# Nanobody substitutions at the surface of a Clostridium nuclease domain

A glutamate in a loop just past a helix marks this site, with hydrophobic side chains close by. The target is the Phage-Barnase-EndoU-ColicinE5/D-RelE like nuclease 3 domain-containing protein from Clostridium, possibly a single domain of it. All structures and binding effects here are computed, not measured.

Target sequence: MKKMYRIYKKVGNLNISLIEELIEYDFPSSVYISSRVINHIIKKHGKQFTKTVKNNIIKIMEEIIRCPDYIGIDPLRINSGALELVKKIDSNILLALEYDEEGQYIYVATMYPITESRMISRLNSGRLISCNDEETQDIF

Starting nanobody, numbered sequentially along the chain: QVQLQESGGGLVQPGGSLRLSCAASGTNLSLWSAGWYRQAPGKERELVASIGVRDTTKYAESVEGRFTISRDNVKNTLYLQMNSLKPEDTAMYYCRDKGSRSWGQGTQVTVSS

Predicted structure:
């Protein structure tokens, strides 16, 4: 019997090479979402999204997973594999992921717009790092 | 401004022990993977040991069983305990924080009779 009691839909694959280099932990690549989490995101954060984002939540998740601008770790949830992906759409959208180690899958926990001040604070503390420029590539 | 300051190197006889430290400021060594690298004269810099998220560790084959990597999140410090040292461990040892992509300036370890 599978350990998953909910219906999950796949929404993408993590960039394994980036994850392995920065984290050095063997995460599965596949990311899943449930309808309960979609409803939670809309109920809790729906007023914070533009109409375009609300109408395209799954597509936005897929884009964030495919090509994030930033990757982060929630220090309060490190032991649960609490990865964060951020991408600038109309604002910076944060996708929070969790790792179910027993079930060996990653799932979307929540999604919300992150303020510019929180972005700066997290970049300065090292909780969030850029994925896609000379800073990330270590050009020297 | 990220700074990594290594210490604890020195001259030691074969079979001896040293403990290297890397104190960090401007970055949090507990968030992302971090590690120790070494470079002997005329050789390429090589990974010695790394510690990842959730405290997973990895060691070069040449040091496994003899070296132990660890970190102290309160002191924001990375350690390398080096036991049963051999002349081939002689090198400059560098701390690396992969989140900030920073290197320390290195600390020399010399193992000779």
């Amino acid at each position: 019997m599978k350990k998953m009691y909910r219906i999950y839909k796949k929404v993408g694959n993590l960039n394994i090479s980036l994850i392995e280099e920065l984290i050095e932990y063997d995460f599965p690549s596949s990311v899943y979402i449930s309808s309960r989490v979609i409803n939670h995101i809309i109920k809790k954060h729906g007023k914070q999204f533009t109409k375009t984002v609300k109408n395209n939540i799954i597509k936005i998740m897929e884009e964030i997973i495919r090509c994030p601008d930033y990757i982060g770790i929630d220090p309060l949830r490190i032991n649960s594999g609490a990865l964060e992906l951020v991408k600038k759409i109309d604002s910076n959208i944060l996708l929070a992921l969790e790792y179910d180690e027993e079930g060996q899958y990653i799932y979307v926990a929540t999604m919300y717009p992150i303020t510019e001040s929180r972005m700066i604070s997290r970049l300065n503390s090292g909780r969030l790092i850029s994925c896609n420029d000379e800073e990330t590539q270590d050009i020297f | 401004q990220v700074q990594l300051q290594e210490s604890g190197g020195g001259l030691v006889q074969p079979g001896g022990s040293l403990r290297l430290s890397c104190a960090a400021s401007g970055t949090n060594l507990s968030l992302w993977s971090a590690g120790w690298y070494r470079q002997a004269p005329g050789k390429e810099r090589e990974l010695v040991a790394s510690i990842g998220v959730r405290d997973t560790t990895k060691y070069a084959e040449s040091v496994e069983g003899r070296f132990t990597i660890s970190r102290d999140n309160v002191k924001n410090t990375l350690y390398l305990q080096m036991n049963s040292l051999k002349p081939e461990d002689t090198a400059m040892y560098y701390c690396r924080d992969k989140g900030s992509r920073s290197w320390g300036q290195g600390t020399q370890v010399t193992v000779s009779s």

That glutamate, target E24, initially pairs with binder S50 and K98. Binder W32 lies against target L22, I23, I71, G72, I73 and I129, and binder R54 forms a salt bridge with target E101. Each trial modifies the running best and is compared with it.

## Trial 1: S33F

S33F in CDR1 sharply decreases predicted affinity. The serine hydrogen-bonds to the backbone of target E21 and L22 and rests against E24. The variant cannot be placed reliably, which suggests that a ring is too bulky so close to the target's main chain.

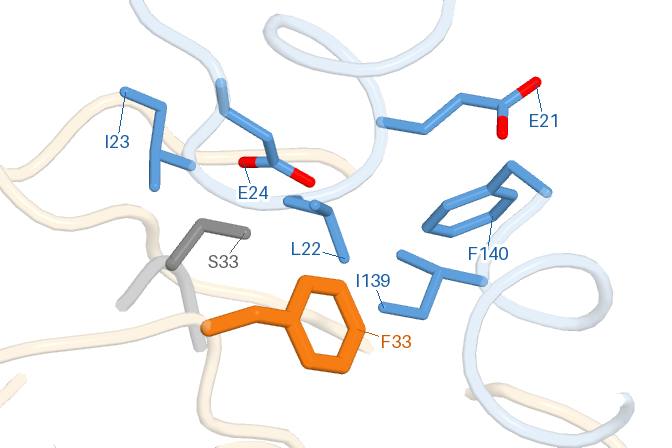
Binder S33F near target E21, L22, I23 and E24, with the old side chain gray, the new one orange and target residues blue. The close-ups each come from a single predicted structure, whose polar contacts are dashed; the text counts only contacts that most of the models share.

## Trial 2: R54N/R101W

With R54N in CDR2 and R101W in CDR3, predicted affinity falls steeply, and no dependable binding mode emerges. Binder R54 had contacted target Y25, N79 and E101, and binder R101 the backbone of target E135 and T136. Losing the salt bridge may matter, but the two effects cannot be separated.

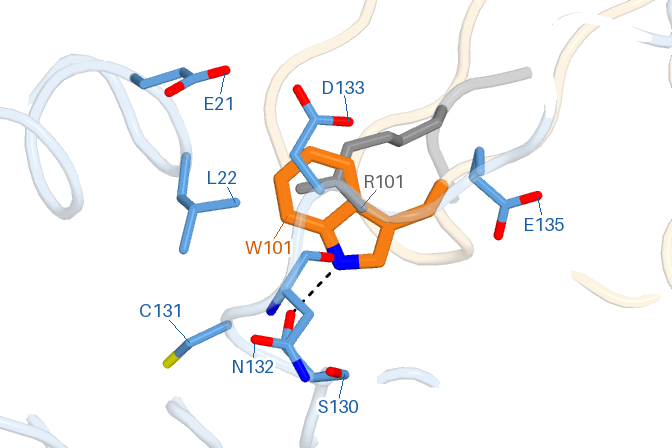
Binder R101W near target E21, L22, S130, C131 and E135.

## Trial 3: I51H

Predicted affinity decreases with I51H in CDR2. Both side chains only graze target E24. Binder V53 gains contact with target I78, while binder R54 loses its hydrogen bond to target Y25. Position 51 usually faces the nanobody's core, so a polar ring may disturb the loop indirectly.

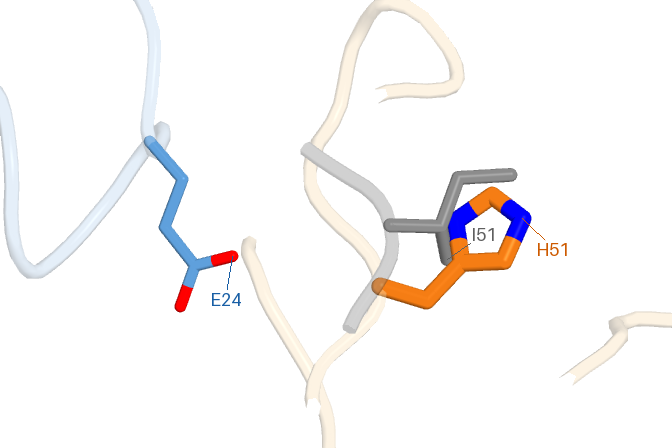
Binder I51H beside target E24.

## Trial 4: T56N

T56N in CDR2 increases predicted affinity and becomes the running best. Threonine scarcely meets the target, whereas asparagine hydrogen-bonds to the backbone of target E24 and packs against Y25. The amide's longer reach probably helps. Binder V53 also meets target F27, although binder R54 loses its hydrogen bond to Y25.

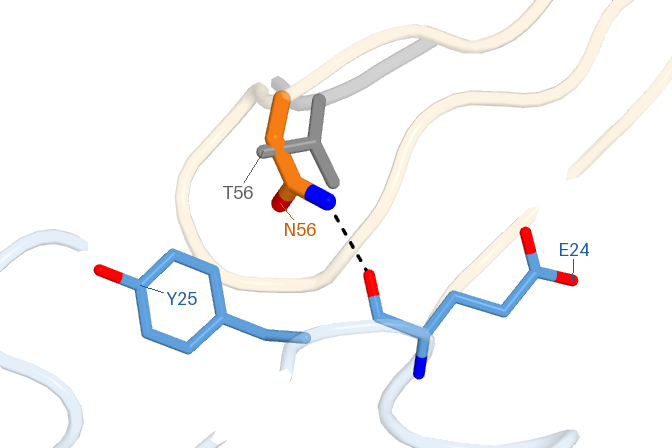
Binder T56N beside target E24 and Y25.

## Trial 5: L31Y/K98H

Together, L31Y in CDR1 and K98H in CDR3 increase predicted affinity, and both are carried forward. Tyrosine keeps leucine's contacts with target I73, P75 and R127 and extends to G126. Histidine replaces lysine's salt bridge to target E24 with a hydrogen bond and also bonds to the E21 backbone. Broader ring packing is a plausible benefit, though neither substitution is isolated.

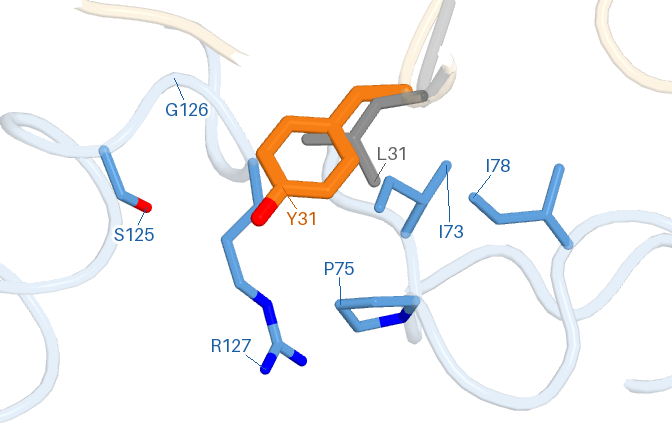
Binder L31Y among target I73, P75, G126 and R127.

## Trial 6: Y31L/V53R/R54K

A large decrease in predicted affinity follows Y31L/V53R/R54K. The complex is too uncertain to assign new contacts. The set removes the ring at binder position 31, shortens the partner of target E101, and puts a long, charged side chain where valine lay against target I23. Which change dominates is unresolved.

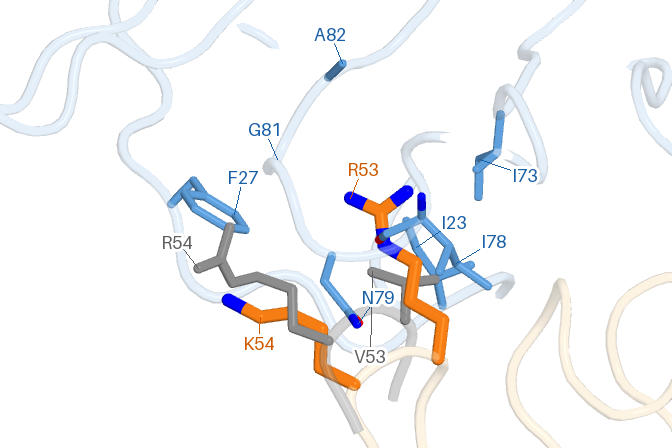
Binder V53R/R54K near target I23, F27, I73, I78 and N79.

## Trial 7: T27R/S30T/Y31H

The CDR1 set T27R/S30T/Y31H decreases predicted affinity substantially. Binder position 27 stays peripheral and T30 gains contact with target G126, but H31 retains only P75 from tyrosine's patch. Binder H98 also loses its bond to target E24. A smaller, more polar ring may cover this surface poorly.

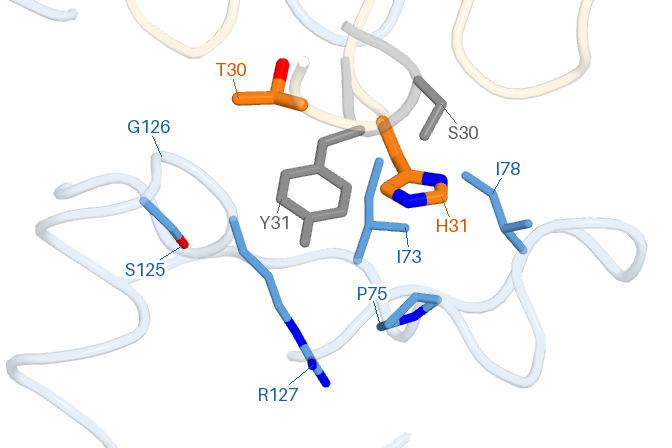
Binder S30T/Y31H near target I73, P75, G126 and R127.

## Trial 8: Y31L/D55G

Predicted affinity drops markedly with Y31L/D55G. Leucine still meets target P75, G126 and R127 but not I73, and glycine gives up aspartate's marginal contact with target N79. Binder W32 loses target I71, and binder R54 loses target F27 and Y99 while regaining its Y25 bond. Reduced packing or a more flexible CDR2 could be responsible.

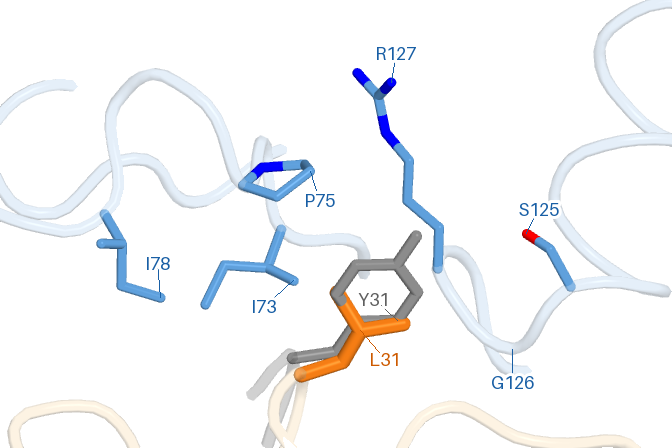
Binder Y31L among target I73, P75, G126 and R127.

## Trial 9: Y31V/I51N

Y31V/I51N greatly decreases predicted affinity. Valine reaches only target I73, and N51, like isoleucine, hardly engages target E24. Binder H98 loses its E24 bond and binder R54 its contact with target Y99. Both the shortened side chain at 31 and the polarity at 51 may contribute.

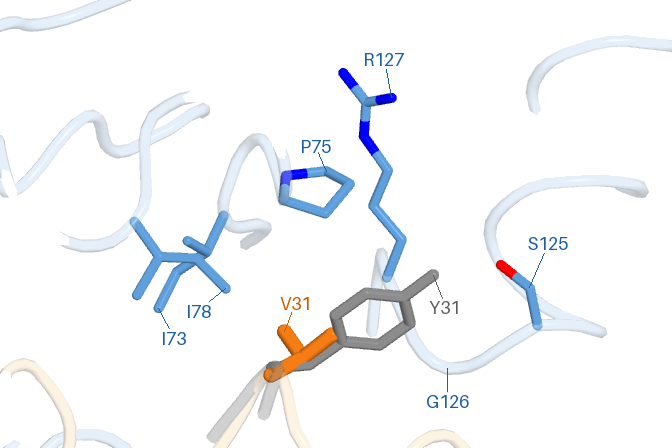
Binder Y31V near target I73, P75, G126 and R127.

## Trial 10: S30G/Y31G/R96S

For S30G/Y31G/R96S, the decrease in predicted affinity is large, and the nanobody's placement becomes uncertain. The set removes tyrosine's packing and the salt bridge from binder R96, in CDR3, to target E21. Adjacent glycines may also loosen CDR1.

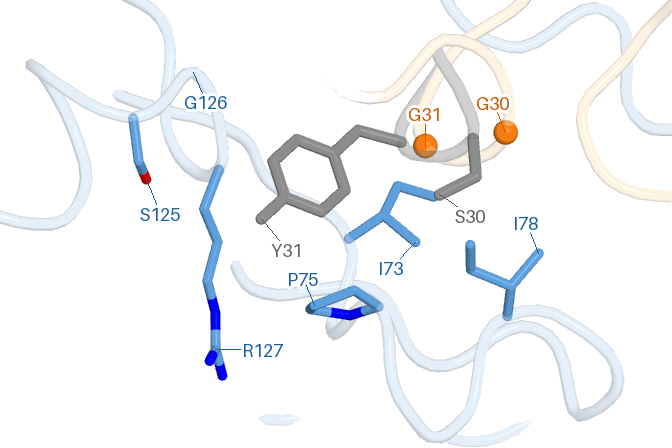
Binder S30G/Y31G near target I73, P75, I78 and R127.

## Trial 11: I51F/R54L

I51F/R54L leaves predicted affinity much lower. Binder F51 remains at the fringe of target E24. Leucine packs against target Y25, F27 and N79, but lacks arginine's hydrogen bond to the N79 backbone and its salt bridge to E101. Packing alone seems insufficient at 54, although the larger residue at 51 may share the cost.

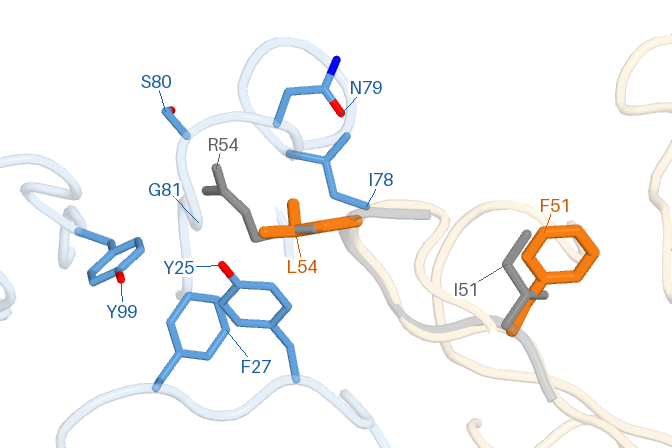
Binder I51F/R54L near target Y25, F27, N79 and Y99.

## Trial 12: Y31S

On its own, Y31S strongly decreases predicted affinity. Serine merely brushes target I73, P75 and I78, where tyrosine spanned I73, P75, G126 and R127. This isolates position 31 and suggests that the ring's surface matters, since a hydroxyl alone does not replace it.

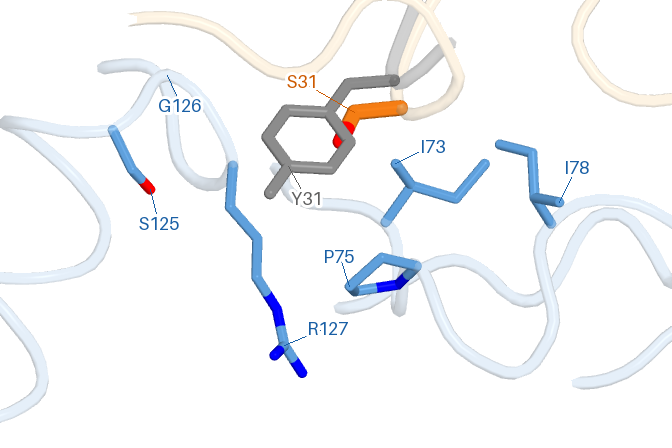
Binder Y31S near target I73, P75, I78 and R127.

## Trial 13: W32Y

Predicted affinity decreases sharply with W32Y in CDR1. Tyrosine keeps target L22, I73 and I129 and the bond to the G126 backbone, and adds one to the R127 backbone. However, it loses packing against I23, I71, G72 and R127, and binder Y31 loses target I73. The larger indole apparently fills this hydrophobic pocket better.

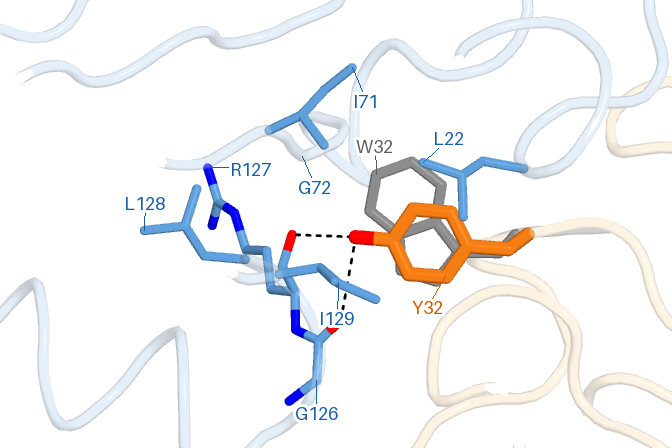
Binder W32Y among target L22, I71, G72, G126 and I129.

## Trial 14: S33A/V53M/R54K

S33A/V53M/R54K increases predicted affinity and becomes the running best. Alanine loses serine's side-chain hydrogen bonds but keeps the main-chain bond to target L22 and packs against I23. Methionine keeps the main-chain bond to target I23 and reaches Y25, N79 and G81, while lysine preserves the E101 salt bridge. Binder Y31 gains target I78 and binder K58 meets target E24, though binder H98 loses its E24 bond.

No substitution earns the credit alone. Because R54K also appeared in trial 6, the contrasting outcomes suggest that lysine is acceptable given suitable neighbours.

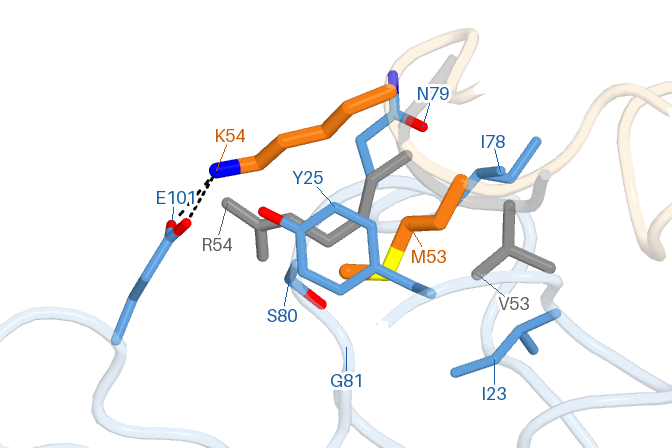
Binder V53M/R54K near target I23, Y25, N79, G81 and E101.

## Trial 15: S50N/G99W

S50N/G99W brings a large decrease in predicted affinity. Binder N50 keeps the hydrogen bond to target E24. In CDR3, where glycine made little contact, tryptophan packs against target N124, S125, G126 and I129 and bonds to the L128 backbone. The added contacts do not explain the decrease, but the lost salt bridge between binder R96 and target E21 may contribute. The running best stands.

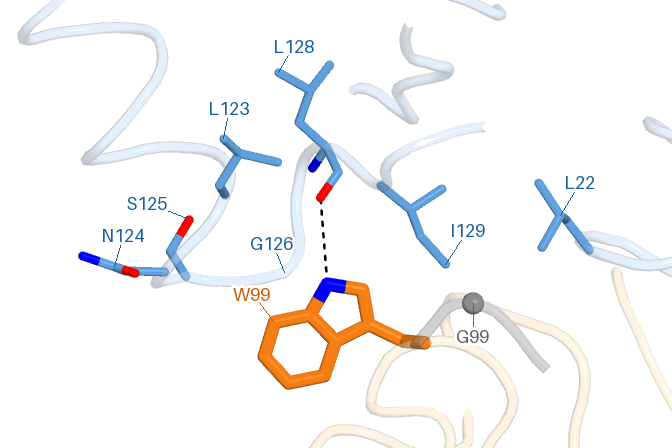
Binder G99W near target N124, S125, G126, L128 and I129.

## The resulting design

The best design comes from trial 14 and carries L31Y/S33A/V53M/R54K/T56N/K98H. Its interface is modelled with confidence, and its predicted affinity is far above that of the start.

Final sequence: QVQLQESGGGLVQPGGSLRLSCAASGTNLSYWAAGWYRQAPGKERELVASIGMKDNTKYAESVEGRFTISRDNVKNTLYLQMNSLKPEDTAMYYCRDHGSRSWGQGTQVTVSS

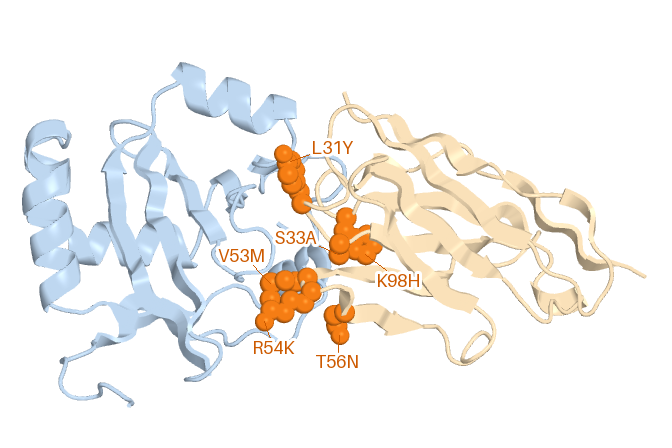
The final complex, with the target pale blue, the binder pale orange and side chains that differ from the start as orange spheres.

## What the target wants from a binder

In CDR1, the predictions favor tyrosine at 31 across target I73, P75 and R127, tryptophan at 32 in the hydrophobic pocket, and a small residue at 33 against the L22 backbone. In CDR2, they favor an uncharged, hydrophobic side chain at 53, a positive charge at 54 for target E101, and asparagine at 56 for the E24 backbone. The best design also pairs binder S50 with target E24, and binder R96 and H98 with target E21.

The predictions disfavor smaller side chains at 31 or 32, a bulky ring at 33 and histidine at 51. Neutral residues at 54 and tryptophan at 99 also fare poorly, though each is tested only alongside another substitution.